Scientist: The target is a LAGLIDADG homing endonuclease from Rotaria.

Target sequence: MPPFSNRSSSVRYLDLRGFNHFGHCQYYNDQQCSSLIRSPLGNQCEFLVIEVEKRTNIIDLVNKMNNLRSLNVRCRDRNKNDNELIKWLQTRLPSTCSFAKDSKFSNDIRLWIR

Starting minibinder sequence: GKLEDLATFPVDDVDDDDDDDDDAFALAAFMIIDAAARYLEKRGIKIDSVTLYFSDDLLIIYLRDKNNGRQIDVFVFGRKGKTFEIYIKEGEKD

A model of the two together, with the target as the first chain:
Amino acid sequence: MPPFSNRSSSVRYLDLRGFNHFGHCQYYNDQQCSSLIRSPLGNQCEFLVIEVEKRTNIIDLVNKMNNLRSLNVRCRDRNKNDNELIKWLQTRLPSTCSFAKDSKFSNDIRLWIR
Amino acid sequence: GKLEDLATFPVDDVDDDDDDDDDAFALAAFMIIDAAARYLEKRGIKIDSVTLYFSDDLLIIYLRDKNNGRQIDVFVFGRKGKTFEIYIKEGEKD
């Protein structure tokens, strides 16, 4: 059993959306999501707020971030219909995951991972 | 507190333009967050949450001190020969 005690910080909450003056959002791609997942920050993170390019990025985050308890995510690949994306996720994520829309105008999806 | 030079923080590879700059900046952010939190932890400051803000060629990392709720700003300036200049400003009392 390898030791996993990385000397990382006590950070548990990450908001990686990266707002700026122009309203530009940072959508994370496959490589960036993989880097987060493998990082000490990703391994210890319990609460994540992030925007991603692909719906499959959401699957990877939920399945591979072992301490993740809550994910607030906006997906570029949503076809302007959050209900369709939620259904797509429901068939691919554990039935113990709960879903809700975050707000009327945010287009964010909130997942509770149990 | 004042802005202080912490270090230049090299990005692994990458030299092509285009989208590679965005990828390198995001990857560096994860490493910089971890480094800044460890630096502050050695000084007795525990960080429990992190928020990013992008502004032009500047990345600002907002760190929250767990014990008093104060914000600590980490300024990451754009590349200079595949390195980032990183400055940390501890929050004030007033």

Colleague: All structures and binding effects here are computed estimates that only experiments could confirm.

Scientist: What does V50I do to the starting binder?

Colleague: It is predicted to impair binding severely. V50 sits in a binder strand, hydrogen bonding backbone to backbone with target Y13 and D15 while its side chain rests against target V11 and L14. The variant has no reliable bound model, so I can only infer that isoleucine's extra carbon fits poorly.

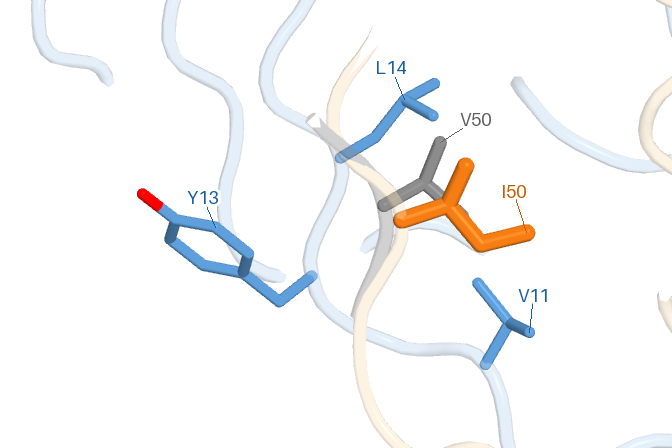
Binder V50I beside target V11, Y13 and L14, with the old side chain gray, the new one orange and target residues blue. Dashes in these pictures mark polar contacts in a single prediction; only those that persist from model to model count as bonds in the text.

Scientist: And the combination V50I/Y53D/D56P?

Colleague: This is also expected to be a much weaker binder. In the baseline, Y53 contacts target F19 and N20 and hydrogen bonds to H21, while loop residue D56 has no lasting partner. The variant cannot be placed with confidence, and V50I alone could account for the loss.

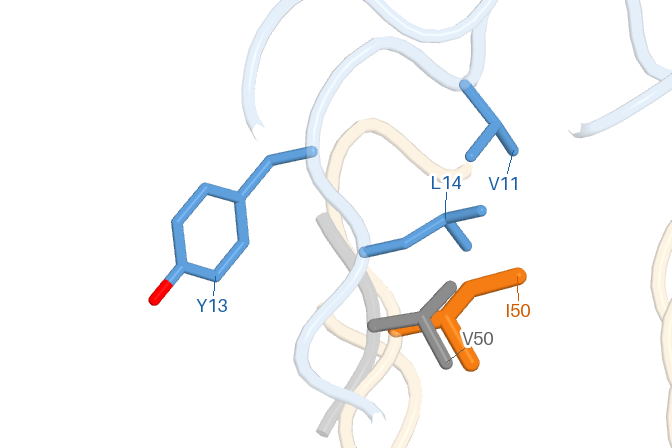
The V50I mutation near target V11, Y13 and L14.

Scientist: What about A37L, in the binder's first helix?

Colleague: That is predicted to impair binding. Alanine only grazes target S9 and V11, whereas leucine settles against V11. An added hydrophobic contact would ordinarily help, so the contacts don't explain this result.

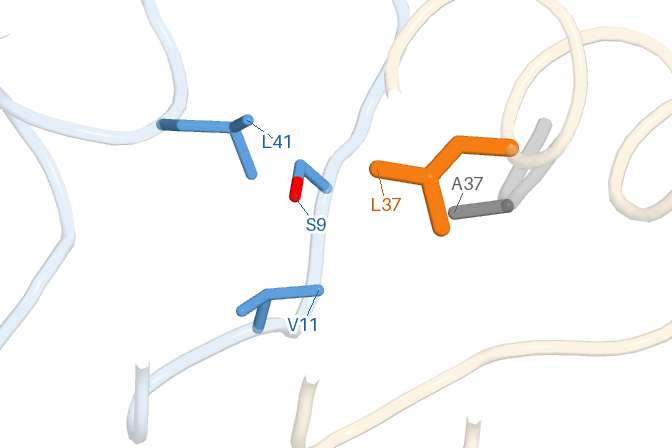
Binder A37L with target S9, V11 and L41.

Scientist: How does D48Q fare?

Colleague: It is expected to be a weaker binder. D48 pairs its backbone with target R12 and Y13, but glutamine holds no stable contact. Neighboring binder I47 also loses its backbone bonds to target S10 and V11, although binder R38 now reaches target S8. This end of the strand pairing seems to come loose.

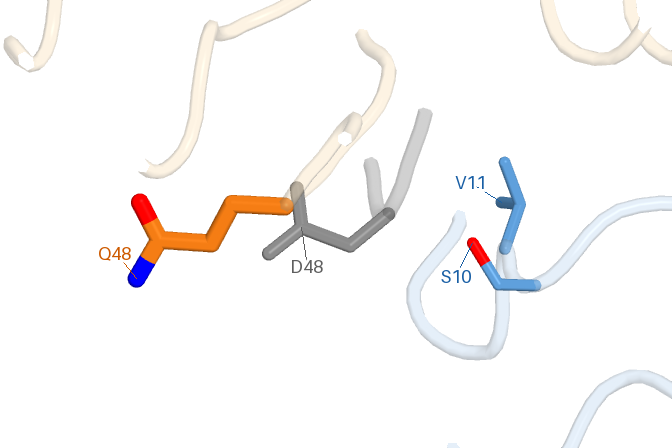
Binder D48Q with target S10 and V11.

Scientist: Further along that strand, what comes of T51I/L52V/Y53D?

Colleague: Predicted binding is about unchanged, so the baseline stays. I51 keeps target D15 and adds F19, and V52 keeps its contacts while adding a backbone bond to target G18. Meanwhile, D53 retains target F19 but gives up N20 and H21, and binder F54 loses target G18. The gains and losses may cancel.

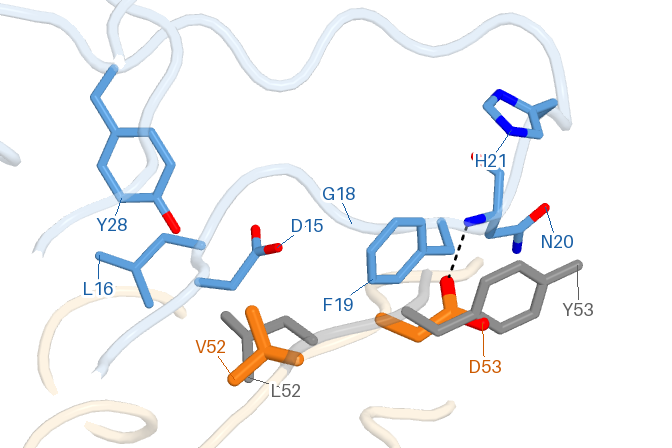
Binder L52V and Y53D among target D15, L16, G18, F19, N20, H21 and Y28.

Scientist: What happens with A26G/D48S/S55T?

Colleague: The variant is predicted to impair binding. Originally, helix residue A26 touches target Q32, D48 pairs with the target backbone, and loop residue S55 has no regular contact. No dependable complex emerges afterward. Glycine may destabilize the helix, or serine may disturb the pairing, but neither effect is isolated.

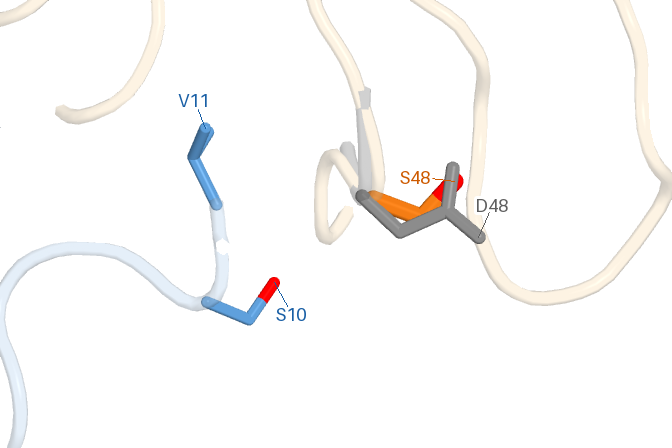
Binder D48S near target S10 and V11.

Scientist: And D23E/E41Q/D48S?

Colleague: That is expected to be a far weaker binder. In the baseline helix, D23 hydrogen bonds to target N29 and E41 brushes target S8 and S9. The new contacts are uncertain because the binder finds no convincing position. D48S is a suspect, since every variant changing D48 has fared poorly, but the helix mutations may contribute.

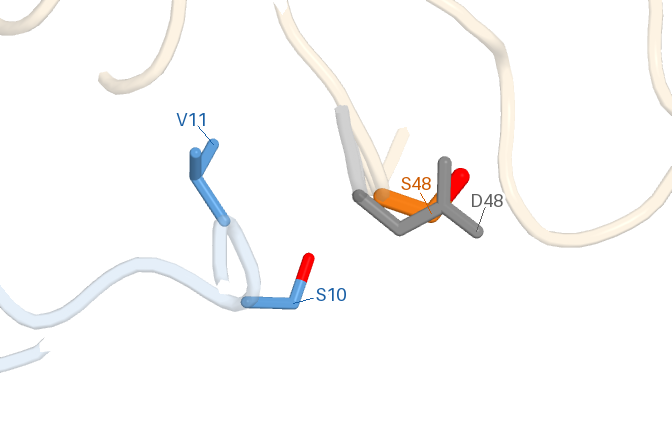
The D48S mutation with target S10 and V11.

Scientist: What is the prediction for A26Y/V50Y/T51K?

Colleague: It is predicted to impair binding greatly. Larger side chains replace A26 against target Q32, V50 against target V11 and L14, and T51 against target D15. Lysine might in principle pair with that aspartate, but there is no trustworthy model to show it. If isoleucine is already too big at position 50, tyrosine probably is too.

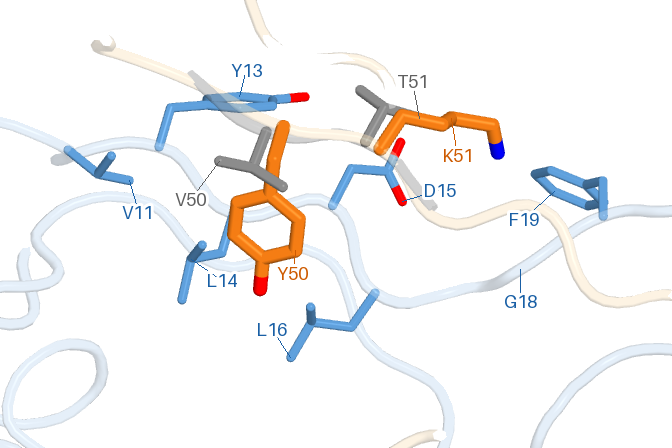
Binder V50Y and T51K, laid onto the earlier design's pose, with target V11, Y13, L14, D15, L16, G18 and F19.

Scientist: How about A26K/D34E/S49A?

Colleague: This is predicted to improve binding, and it becomes the baseline. Where alanine touched target Q32, K26 lies against target Q26 and Y28 and hydrogen bonds to the Y27 backbone. Lysine suits that job, with a long hydrocarbon stem and a hydrogen-bonding tip. E34 makes firmer contact with target P40, and A49 keeps target Y13, though binder D23 loses its bond to target N29. The mutations arrive together, so none can take the credit alone.

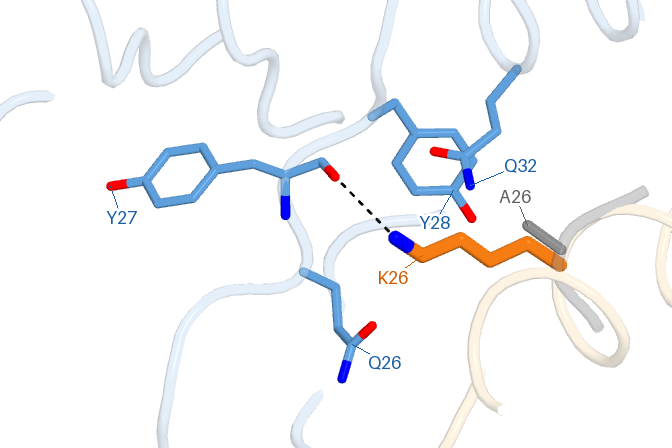
Binder A26K with target Q26, Y27, Y28 and Q32.

Scientist: On that baseline, what does F30P do?

Colleague: It is expected to give a stronger binder, and it is carried forward. Phenylalanine contacts target L16, Y28, S35, L36 and L41, while proline touches L36 and S39. Nearby, binder D22 gains a hydrogen bond to target Q26, the binder D23 backbone bonds to target Q32, and binder L27 meets target Q31. Proline often bends or breaks a helix, and here it may reposition the preceding turns against the target.

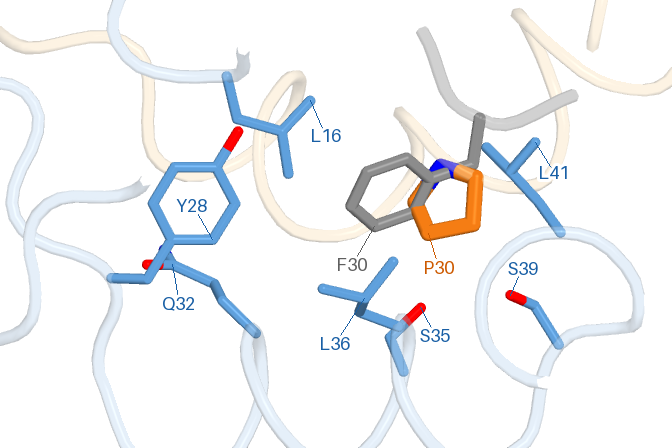
Binder F30P with target L16, Y28, Q32, S35, L36, S39 and L41.

Scientist: What does V50I do in this new setting?

Colleague: It is again predicted to impair binding sharply. Isoleucine keeps target L14 but loses V11 and the backbone bonds to Y13 and D15. The damage spreads: binder I47 and D48 lose backbone bonds to target V11 and Y13, respectively, and binder A49 leaves Y13. The extra bulk appears to pry the strands apart.

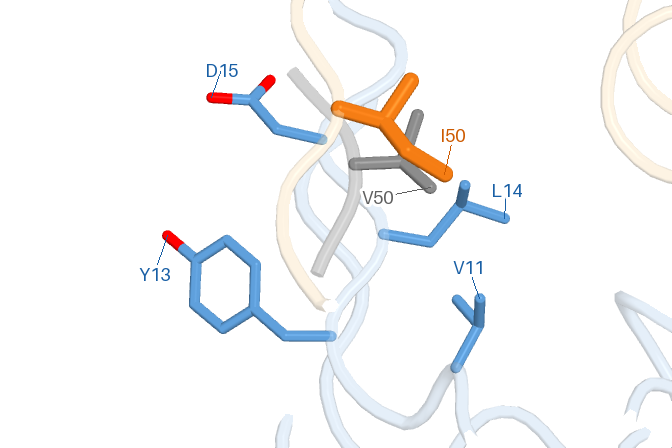
Binder V50I with target V11, Y13, L14 and D15.

Scientist: And Y53D by itself?

Colleague: Binding is expected to stay much the same, and the mutation isn't kept. Tyrosine in this baseline rests on target F19. Aspartate preserves that and hydrogen bonds to target N20, while binder T51 bonds to target D15 and binder F54 meets target H21. The ring seems dispensable, yet the added contacts bring no clear benefit.

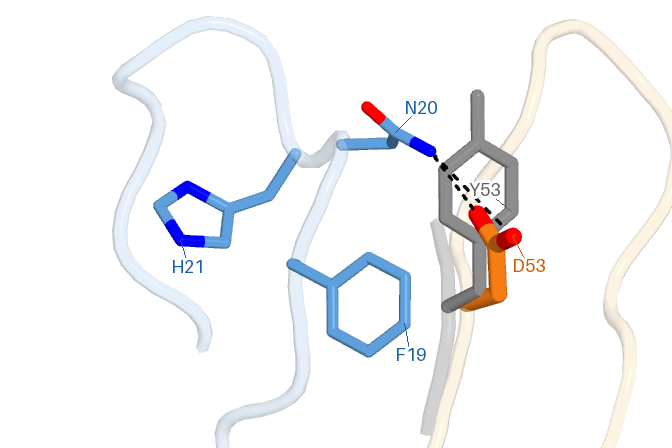
Binder Y53D with target F19, N20 and H21.

Scientist: What follows from L27V/K46D/D56P?

Colleague: A much weaker binder is expected. V27 keeps leucine's backbone bond to target S35 but no longer reaches Q31 and Q32, and the bonds from binder D22 and D23 to target Q26 and Q32 disappear. In the loops, position 46 still just skims target S10 and position 56 remains unengaged. Valine, shorter and less suited to helices, is the plausible cause, though it isn't tested alone.

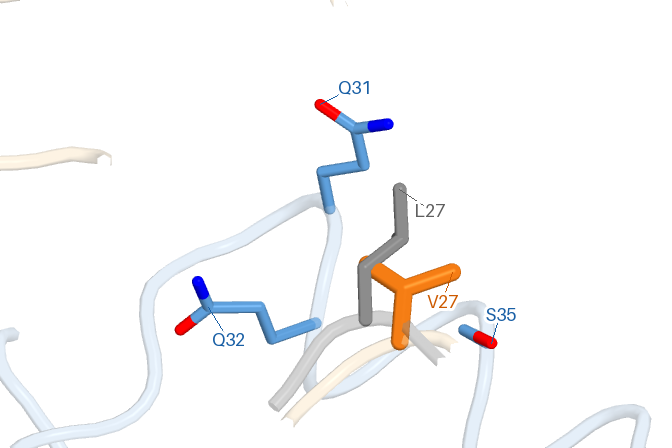
Binder L27V with target Q31, Q32 and S35.

Scientist: What about L58K?

Colleague: It is predicted to leave binding essentially unchanged, so the baseline stands. Neither leucine nor lysine at this loop position engages the target consistently, which probably explains the tolerance.

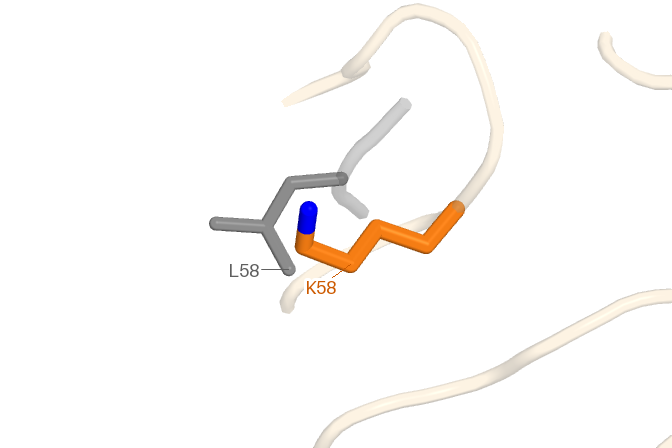
Binder L58K, with no target residue close enough to be drawn.

Scientist: Back in the helix, how does A29Q fare?

Colleague: It is predicted to impair binding. Alanine lightly touches target Y28, and glutamine forms a hydrogen bond with it, but binder D22 loses its bond to target Q26. Accommodating the longer side chain may shift the start of the helix.

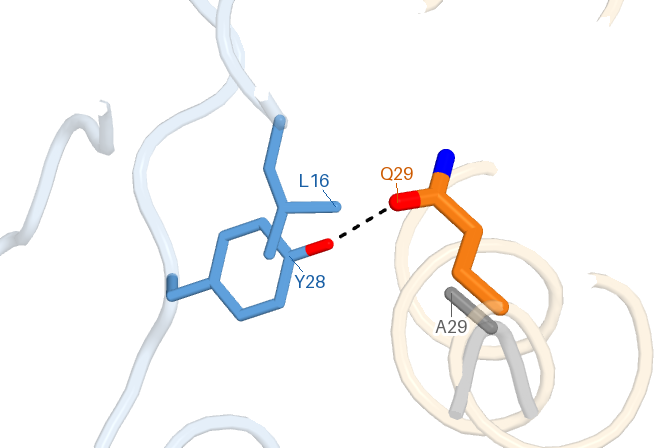
Binder A29Q with target L16 and Y28.

Scientist: And L52Q, in the strand?

Colleague: This variant is expected to be a far weaker binder. Leucine lies against target L16, with backbone bonds to target D15 and F19. Glutamine still touches L16 and hydrogen bonds to its backbone and to target Y28, but the original backbone pairing is gone. A polar side chain seeking its own partners may pull the strand out of line, whereas the nonpolar valine in the earlier combination preserved pairing.

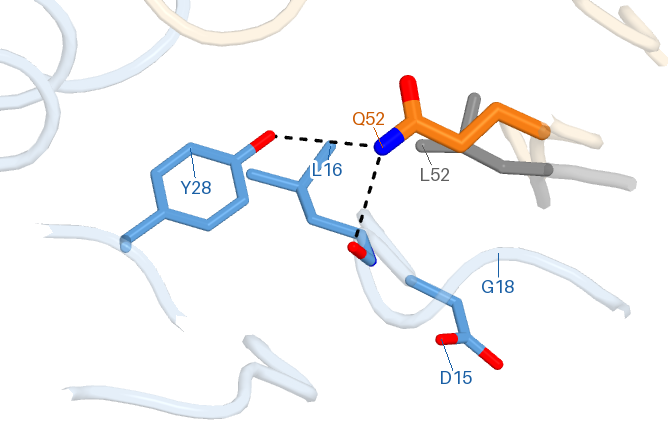
Binder L52Q with target D15, L16, G18 and Y28.

Scientist: What does L27V/T51I/Y53D give?

Colleague: It is predicted to impair binding heavily. I51 and D53 maintain contact with target D15 and F19, but V27 loses target Q31 and S35 and hardly reaches Q32. Binder D22 and D23 again lose hydrogen bonds, and new contacts from binder I47 to target S10 and binder Y62 to target F19 don't compensate. Since T51I and Y53D have appeared in neutral variants, suspicion falls on L27V.

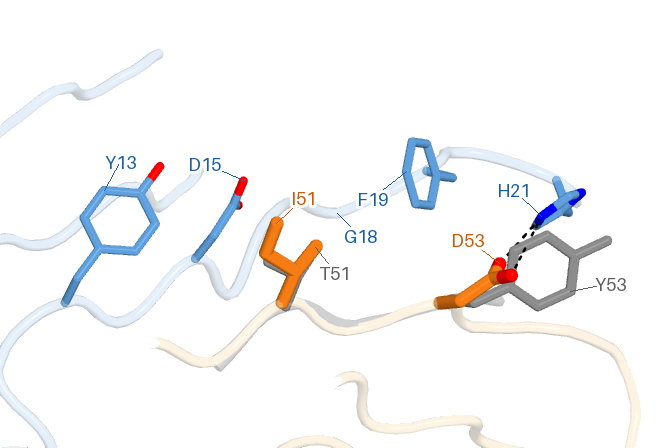
Binder T51I and Y53D with target Y13, D15, G18, F19 and H21.

Scientist: How about A37L/D56P/L58K?

Colleague: It is expected to be a much weaker binder. None of these positions holds a stable target contact in the baseline. L37 now meets target V11 and P56 meets target F22, while K58 stays free and binder D22 loses its bond to target Q26. A37L was unfavorable alone and L58K neutral, but the share due to D56P is unknown.

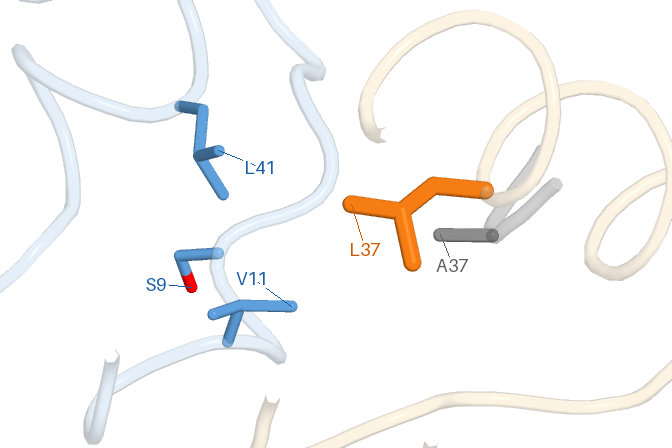
The A37L mutation beside target S9, V11 and L41.

Scientist: Which design is best overall?

Colleague: The one carrying A26K/F30P/D34E/S49A. It is expected to be a far stronger binder than the start, and its interface is modelled with confidence.

Final sequence: GKLEDLATFPVDDVDDDDDDDDDAFKLAAPMIIEAAARYLEKRGIKIDAVTLYFSDDLLIIYLRDKNNGRQIDVFVFGRKGKTFEIYIKEGEKD

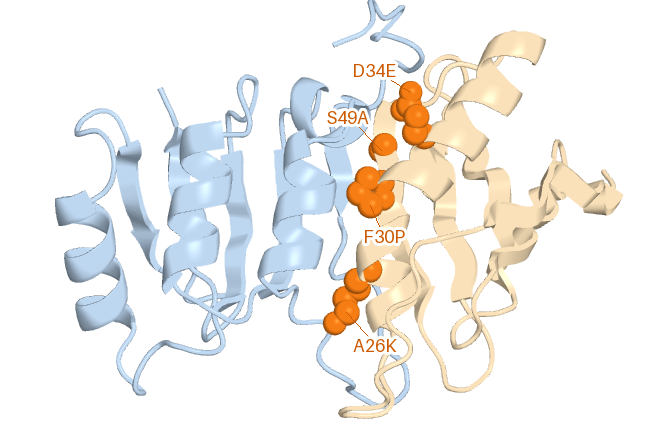
The whole final complex, with the target pale blue, the binder pale orange and side chains that differ from the start as orange spheres.

Scientist: So what does this target want from a binder?

Colleague: The predictions favor backbone pairing between binder residues 47 to 54 and the target stretch from V11 to F19. That goes with aspartate at 48, valine at 50 against target V11 and L14, and a nonpolar residue such as leucine at 52 against target L16. Binder positions 53 and 58, and perhaps 51, are more forgiving.

They also favor a helix lying along target Q26 to L41. The best design has lysine at 26 reaching target Y27 and Y28, leucine at 27 against target Q31 and Q32, proline at 30 against target L36 and S39, and isoleucine at 33 against target L41, with binder D22 and D23 supplying hydrogen bonds.

The predictions argue against extra bulk at 50, glutamine at 29, 48 or 52, leucine at 37 and probably valine at 27. In these models, a new side-chain contact seldom pays for disturbing the strand pairing or the start of the helix.